The target is a bacterial Mth938-like domain-containing protein, of which the sequence used here may be a single domain. Its binding site is built almost entirely from loops, and the binder is a nanobody of 119 residues.

Target sequence: MRIDFYSFGEVVINGKKYTSDVIIFPNKVNSSWWRKEGHELNMEDIKGIIEAAPKVLIVGTGAFGYVEVKQEVKEFLKSNNIELIAEPTDKSCKLYNEKFQAEEQVIAALHLTC

Starting nanobody: EVQLLESGGGLVQPGGSLRLSCAASGRTFSIDSMAWFRQAPGKERELVSEINSHGRAGYADSVKGRFTISRDNSKNTLYLQMNSLKPEDTAVYYCNAIVREERRERDYWGQGTLVTVSS

A model of the two together, with the target as the first chain:
């Protein structure tokens, strides 16, 4: 799926607008993605991503990059040969589209606001 | 559910200072983070600075070292101290609050306060 547009608090994916945090899978968007801790990414937050077994996980860490990917998550992804790219969300959207156009097995998990 | 009111804008000479305030009211204990945005004439609105509920602050490159964001949780007020102001800082400044409540994240905006930097 392609990201058409991102700005603070909103993302357009395949022509559909989303205003809450999302996970972009190859053929669907999870638009009900909720992290208990607003500025963290914990193991419970990535269960669906793990099941999809991507080669690359891109995490949009918010406008200034303040979503902390917890160490347990980093270690798990490394042990399962999943490349983690964690960047501020505007940069993450550009990187995701590059990987998607290159037909890489990429999933994006995006925090849309601060 | 959250209302934001900006104040403190005005006309200032280059090199001067202003302090912006944003008073939050309503269900303010649910506020997770607050931010300042600005929009200059003919330009897109841009994120200037943000602060989370634990005081961690971030800044756009164009304002680092000149602007300081702070939050007084006891007064539910967000501040932006703007020093060494330049003509390119001229914009309407908007307060933004992110509320996390009932497994939902929502944002709220003030109406803005004008800052003009001119000789």
């Amino acid at each position: 799926m392609r990201i058409d547009f991102y700005s603070f608090g909103e993302v357009v994916i395949n022509g559909k607008k989303y205003t809450s945090d999302v996970i972009i899978f190859p053929n669907k968007v999870n638009s009900s993605w909720w992290r208990k801790e607003g500025h963290e990414l914990n193991m419970e937050d990535i269960k669906g991503i793990i099941e999809a077994a991507p080669k690359v996980l891109i995490v949009g860490t918010g406008a200034f990059g303040y979503v902390e990917v917890k160490q347990e998550v980093k270690e798990f992804l490394k042990s399962n040969n999943i490349e983690l790219i964690a960047e501020p969300t505007d940069k993450s959207c550009k990187l995701y589209n590059e990987k998607f156009q290159a037909e890489e097995q990429v999933i994006a998990a995006l925090h849309l606001t601060c | 559910e959250v209302q934001l009111l900006e104040s403190g804008g005005g006309l200032v000479q280059p090199g001067g200072s202003l302090r912006l305030s944003c008073a939050a009211s309503g269900r303010t204990f649910s506020i997770d983070s607050m931010a300042w945005f600005r929009q200059a004439p003919g330009k897109e609105r841009e994120l200037v600075s943000e602060i989370n509920s634990h005081g961690r602050a971030g800044y756009a490159d164009s304002v680092k070292g000149r602007f300081t964001i702070s939050r007084d949780n006891s007064k539910n007020t967000l501040y932006l101290q703007m020093n060494s102001l330049k003509p390119e800082d001229t914009a309407v400044y908007y307060c933004n609050a992110i509320v996390r409540e009932e497994r939902r994240e929502r944002d709220y905006w003030g109406q803005g306060t004008l800052v003009t930097v001119s000789s």

Residues are numbered sequentially along each chain, without an antibody numbering scheme. The target site includes Phe8, Asp21, the stretches from Trp34 to His39 and from Ala63 to Tyr66, and His111, Thr113 and Cys114 at the C-terminal end. Of the nanobody's binding loops, CDR1 meets His39, CDR2 lies against Phe64, Tyr66 and Cys114, and CDR3 reaches Trp34 and Thr113. Its framework rests on Phe8 and Phe64.

All structures and effects described here are computed predictions, and none has been confirmed by experiment. Each variant is made from the best design so far, called the incumbent, and is compared with it.

## Variant 1: Position 104

Changing arginine 104 to proline in the binder's CDR3 is predicted to be very damaging. The arginine only grazes target Trp34, yet with proline the nanobody cannot be placed reliably on the target. Proline restricts the backbone and removes its amide hydrogen, so the likely cause is a distorted loop.

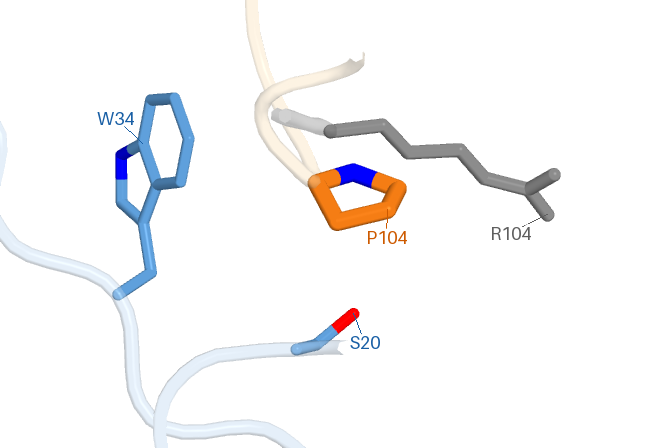
Binder arginine 104 (gray) changed to proline (orange), with target Ser20 and Trp34 in blue. Each close-up shows one of several predicted models, with close polar atoms joined by dashes; the description keeps to bonds found in a majority of the models.

## Variant 2: Position 56

Arginine 56 to glutamate, in CDR2, is predicted to be harmless, but brings no gain and is not kept. Both side chains lie against target Tyr66. Since reversing the charge matters so little, this contact probably depends on the methylene groups that the two residues share.

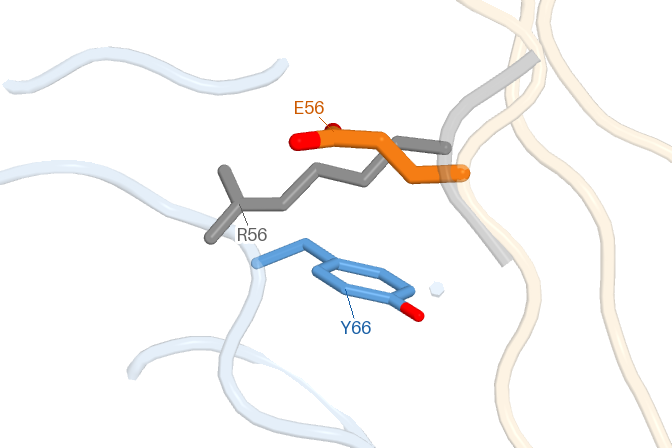
Binder arginine 56 to glutamate, beside target Tyr66.

## Variant 3: Position 59

Tyrosine 59 to serine, also in CDR2, is expected to enhance affinity, and the variant becomes the incumbent. Either residue makes only glancing contact with target Phe64, so the contacts do not explain the gain. The large aromatic ring appears unnecessary at this edge of the interface.

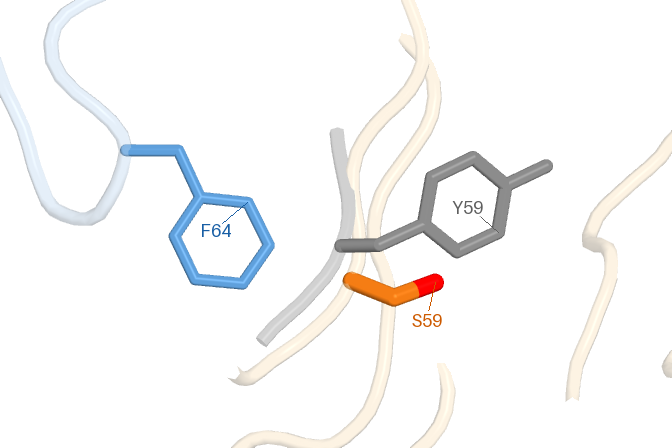
Binder tyrosine 59 to serine, near target Phe64.

## Variant 4: Position 105

With glutamate 105 changed to aspartate in CDR3, the design ranks far worse. Glutamate forms a hydrogen bond to target Thr113 while lying near the similarly charged target Asp21. Aspartate, one methylene shorter, loses the bond but stays close to Asp21. It seems to keep the repulsion while falling short of the contact that offsets it.

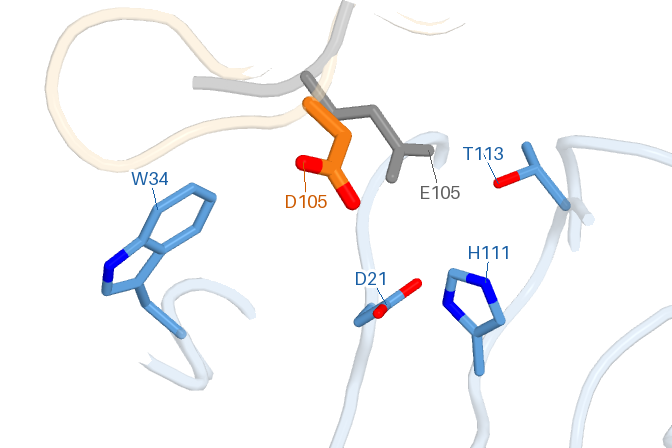
Binder glutamate 105 to aspartate, with target Asp21, Trp34, His111 and Thr113.

## Variant 5: Position 32

Aspartate 32 to alanine, in CDR1, is predicted to be harmful. The aspartate is hydrogen-bonded to target His39, which alanine merely brushes. A carboxylate is a natural partner for a histidine ring, and a methyl group has no way to accept a hydrogen bond, which plausibly accounts for the loss.

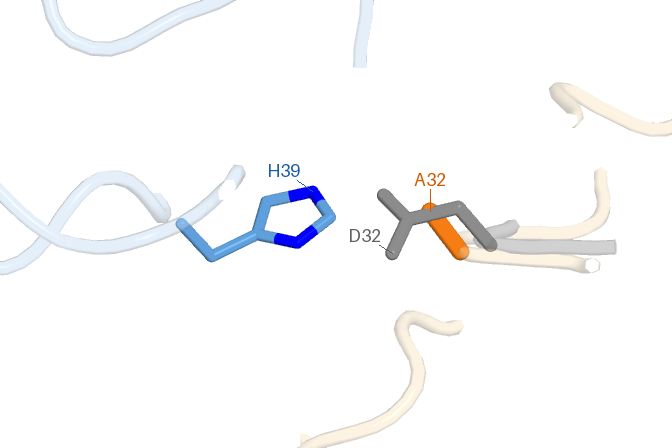
Binder aspartate 32 to alanine, beside target His39.

## Variant 6: Positions 32 and 100

Together, aspartate 32 to asparagine and arginine 100 to serine are expected to reduce affinity sharply. In the incumbent, Asp32 bonds to target His39, while Arg100 of CDR3 lies along target Trp34 and Gly38 and hydrogen-bonds to the backbone of Arg35, despite their like charges. The variant yields no dependable binding arrangement. Serine is probably too short to replace the arginine's contacts, but the two changes cannot be judged separately.

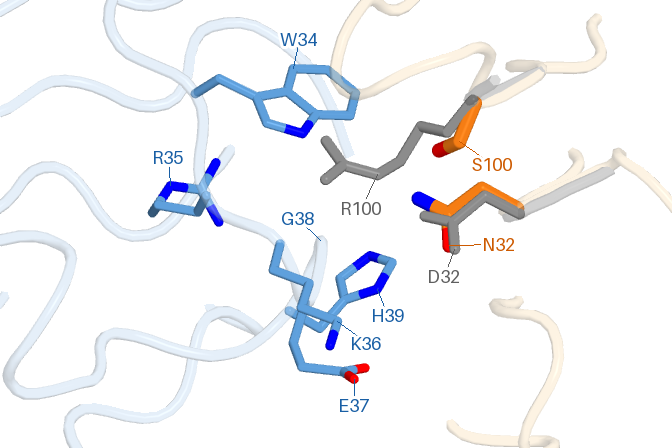
Binder arginine 100 to serine and aspartate 32 to asparagine, overlaid on the incumbent's pose, with target Trp34 through His39.

## Variant 7: Positions 50 and 103

Glutamate 50 to arginine, paired with arginine 103 to glutamine, is predicted to be severely damaging. Binder Glu50 sits among target Phe64, Tyr66 and Cys114, and binder Arg103 leans on target Trp34. After the changes, the nanobody's placement is uncertain. A longer, oppositely charged residue may not fit at position 50, and glutamine may cover the tryptophan less well; either could be responsible.

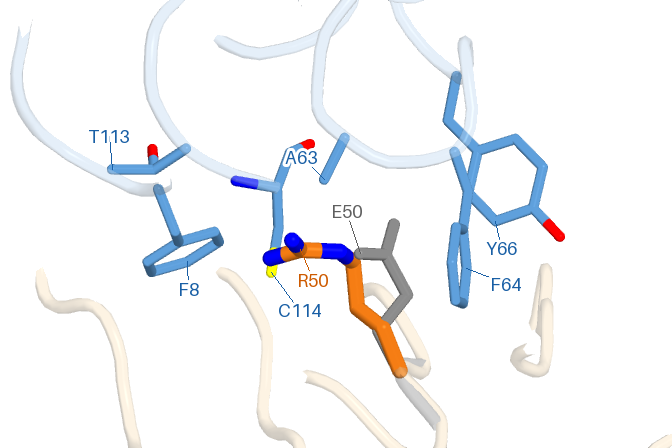
Binder glutamate 50 to arginine, overlaid on the incumbent's pose, with target residues including Phe64, Tyr66 and Cys114.

## Variant 8: Position 58

Changing glycine 58 to tryptophan in CDR2 gives a design that ranks far worse. The glycine makes a backbone hydrogen bond to target Tyr66, whereas the tryptophan variant has no well-defined position on the target. Where the main chain approaches this closely, a bulky side chain is probably hard to accommodate.

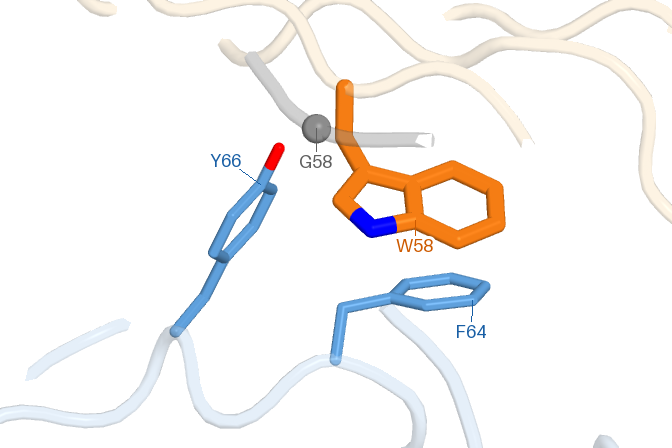
Binder glycine 58 to tryptophan, with target Phe64 and Tyr66.

## Variant 9: Position 101

Glutamate 101 to alanine, in CDR3, is predicted to be tolerated without benefit, and the incumbent stands. Neither residue keeps any consistent contact with the target. Elsewhere, binder His54 comes to rest on target His39, and the backbone bond from binder Gly58 to target Tyr66 disappears. These shifts may offset each other or simply matter little.

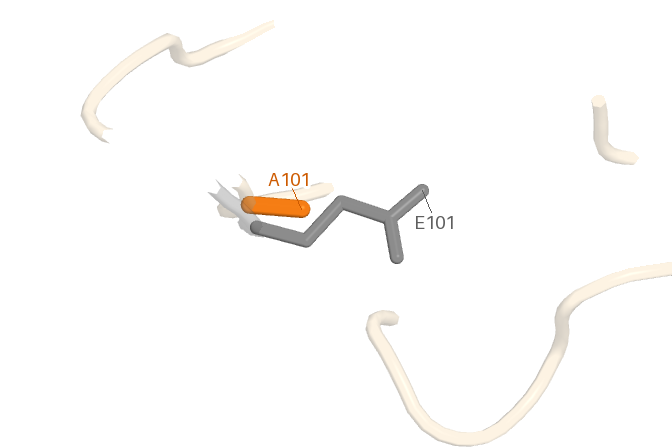
Binder glutamate 101 to alanine, with no target residue near enough to be drawn.

## Variant 10: Position 33

Serine 33 to alanine, in CDR1, is predicted to be advantageous and joins Ser59 in the new incumbent. Serine scarcely reaches target Cys114, but alanine settles against it. Cysteine is fairly nonpolar, so a methyl group probably suits it better than a hydroxyl, which needs a hydrogen-bond partner when shielded from water.

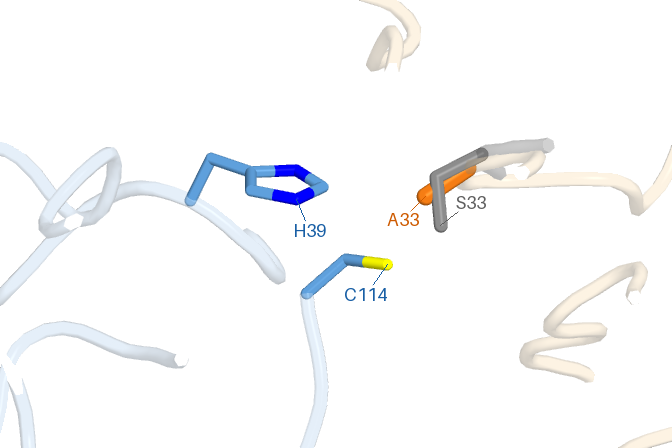
Binder serine 33 to alanine, with target His39 and Cys114.

## Variant 11: Position 105

Glutamate 105 to aspartate, now made in the design carrying Ala33, is expected to reduce affinity. As before, the hydrogen bond to target Thr113 is lost while the negative charge remains near target Asp21. The penalty is smaller this time, but its recurrence supports the inference that this position needs reach.

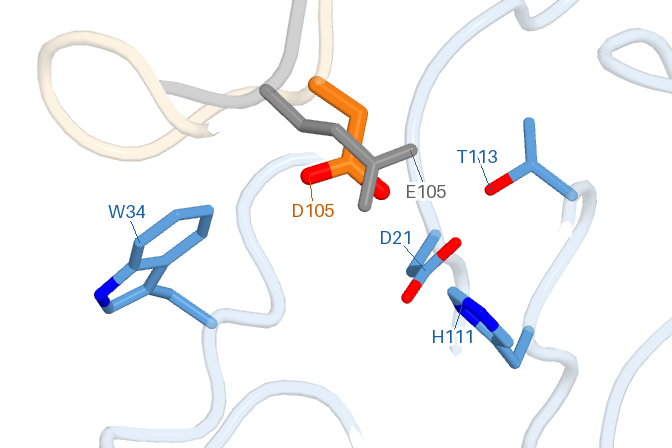
Binder glutamate 105 to aspartate, among target Asp21, Trp34, His111 and Thr113.

## Variant 12: Positions 52 and 96

The combination of asparagine 52 to histidine in CDR2 and asparagine 96 to arginine in the framework ranks worse. Binder Asn52 rests on target His39; histidine keeps that contact, adds a hydrogen bond to it and extends to Tyr66 and Cys114. Binder Arg96 lies against target Phe8, which the asparagine only skims.

Other contacts rearrange. Binder Arg56 gains a hydrogen bond to the backbone of target Tyr66, but that tyrosine loses its contact with binder Glu50 and its bond to the Gly58 backbone, and binder Ile98 leaves target Phe8. The larger residues may displace better interactions than they supply, although neither change is tested alone.

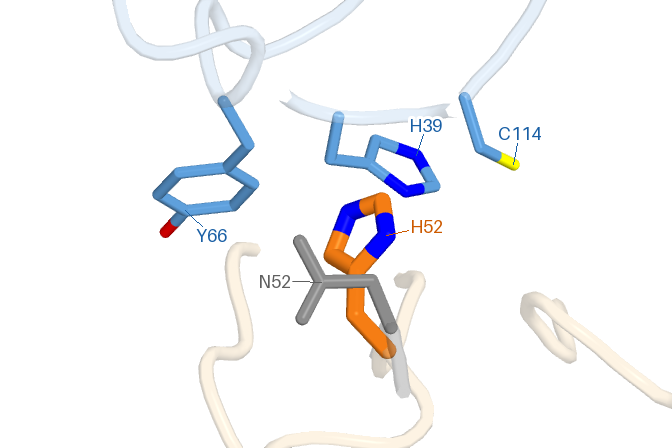
Binder asparagine 52 to histidine, with target His39, Tyr66 and Cys114.

## Variant 13: Position 59

Serine 59 to asparagine ranks about level with the incumbent, so serine stays. Both residues sit at the fringe of target Phe64. Two small polar side chains thus serve similarly where tyrosine does less well, suggesting a preference for modest size more than for a particular contact.

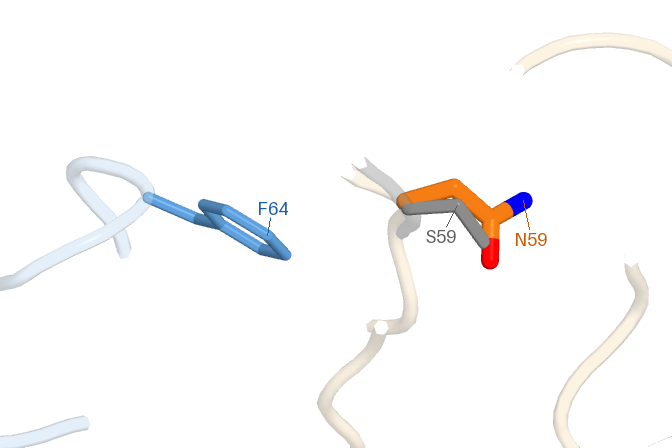
Binder serine 59 to asparagine, near target Phe64.

## Variant 14: Positions 52 and 107

Asparagine 52 to isoleucine, together with aspartate 107 to threonine in CDR3, is predicted to be helpful, and both changes pass into the incumbent. Isoleucine retains the contact with target His39 and adds one with Tyr66, placing a branched hydrocarbon against both rings. Binder position 107 has no lasting target contact before or after. The added packing is the more visible explanation, but removing the charge at 107 could also contribute.

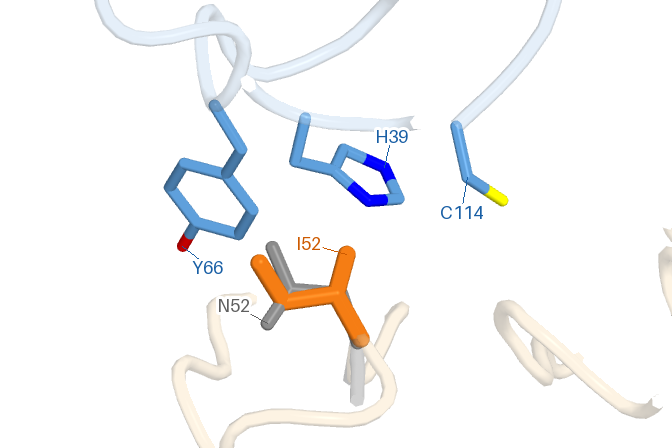
Binder asparagine 52 to isoleucine, with target His39, Tyr66 and Cys114.

## Variant 15: Positions 56 and 58

Changing arginine 56 to leucine and glycine 58 to arginine is expected to reduce affinity greatly. Both new residues lie against target Tyr66 and hydrogen-bond to it through their backbones. Binder Arg58 also contacts target Phe64 and bonds to its main chain. However, binder Asp32 loses its hydrogen bond to target His39. A side chain at 58 may shift the nanobody's seating, though the leucine's share is unknown.

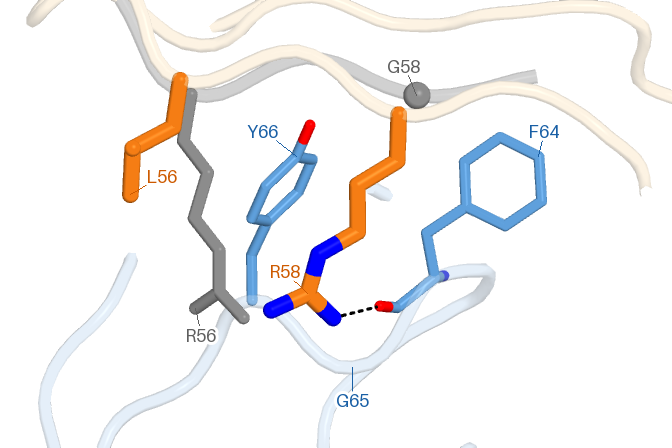
Binder glycine 58 to arginine and arginine 56 to leucine, with target Phe64, Gly65 and Tyr66.

## Variant 16: Position 105

Glutamate 105 to methionine is predicted to be harmless but no better, and is not carried forward. Methionine trades the hydrogen bond to target Thr113 for nonpolar contact with the same residue, and removes the charge near target Asp21. Set beside the aspartate variants, this suggests that reaching Thr113 matters more than the chemistry used to engage it.

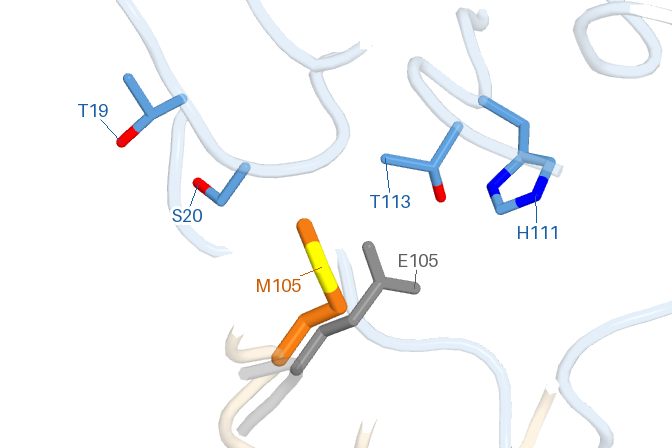
Binder glutamate 105 to methionine, with target Thr19, Ser20, His111 and Thr113.

## Variant 17: Position 58

Glycine 58 to methionine is predicted to be very harmful. The backbone bond to target Tyr66 survives, methionine adds contact with target Phe64, and binder Glu50 and Arg56 gain backbone bonds to Tyr66. These contacts do not account for the loss. Since every variant that replaces this glycine fares badly, its small size or backbone freedom is probably important.

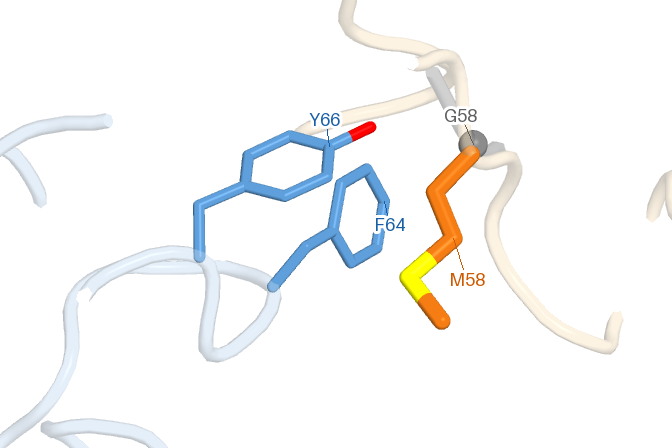
Binder glycine 58 to methionine, with target Phe64 and Tyr66.

## Variant 18: Positions 52 and 98

With isoleucine 52 changed to alanine and isoleucine 98 in CDR3 to arginine, the design ranks far worse. Alanine hardly reaches target His39 and Tyr66. Binder Ile98 lies against target Phe8 and Thr113, whereas arginine keeps Thr113 but exchanges Phe8 for Cys114. That cysteine also loses binder Ala33 and gains binder Leu47.

Binder Arg56 acquires a bond to the backbone of target Tyr66, and binder Glu105 is no longer close to target Asp21, but these shifts do not compensate. Lost hydrophobic packing is a reasonable explanation, though it cannot be assigned to one change.

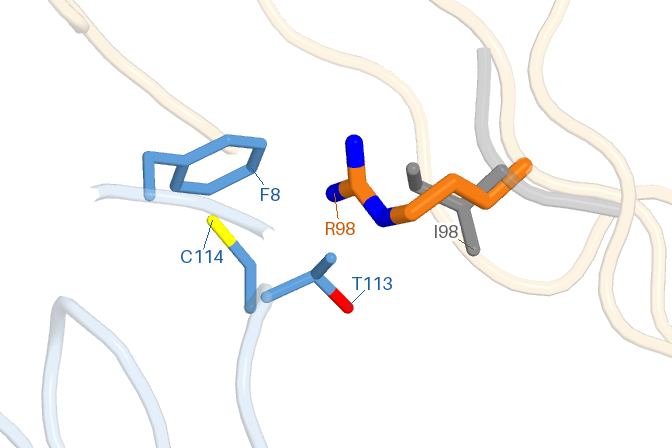
Binder isoleucine 98 to arginine, with target Phe8, Thr113 and Cys114.

## The final design

The best design is variant 14, which carries serine 33 to alanine, asparagine 52 to isoleucine, tyrosine 59 to serine and aspartate 107 to threonine. It ranks far better than the starting nanobody, and its interface is predicted with confidence.

Final nanobody: EVQLLESGGGLVQPGGSLRLSCAASGRTFSIDAMAWFRQAPGKERELVSEIISHGRAGSADSVKGRFTISRDNSKNTLYLQMNSLKPEDTAVYYCNAIVREERRERTYWGQGTLVTVSS

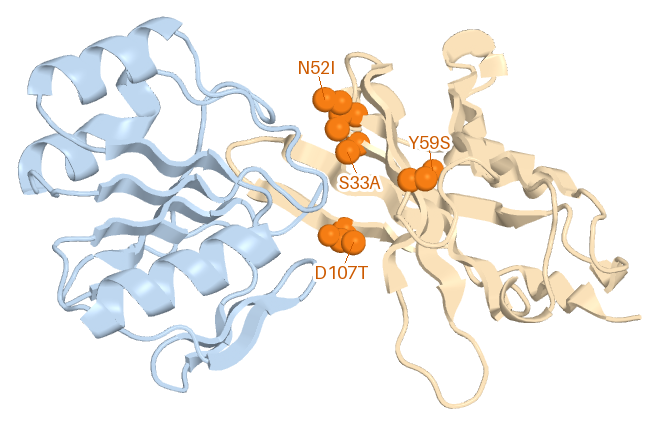
The whole final complex, with the target in pale blue, the binder in pale orange and the side chains that differ from the start as orange spheres.

## What this target wants from a binder

The predictions favor compact nonpolar side chains around target His39, Tyr66 and Cys114: alanine at binder position 33 and, on the evidence of paired changes, isoleucine at 52. Binder Phe37, Leu47 and Ile98 give target Phe8 a hydrophobic cover, while binder Glu50 fits among target Phe64, Tyr66 and Cys114. In CDR2, Ala57 and Gly58 bond to target Tyr66 through the backbone, and glycine is strongly preferred at 58.

Around this core, the predictions favor aspartate at binder position 32 for its hydrogen bond to target His39, and a side chain at 105 long enough to reach target Thr113, whether glutamate or methionine. Binder Arg100 and Arg103 cover target Trp34 and seem worth retaining, although, like Glu50 and Ile98, they are changed only in pairs. Binder position 59 suits a small polar residue, 56 accepts either charge, and 101 tolerates alanine.

The changes to avoid in the binder are a large side chain at 58, proline at 104, and shortening at 32 or 105. Arginine at 50, 96 or 98 is also suspect, since each appears only in a pair that ranks worse. Additional contacts alone are a poor guide to predicted affinity here, and the favored side chains are those that fit the available space while leaving the surrounding interactions in place.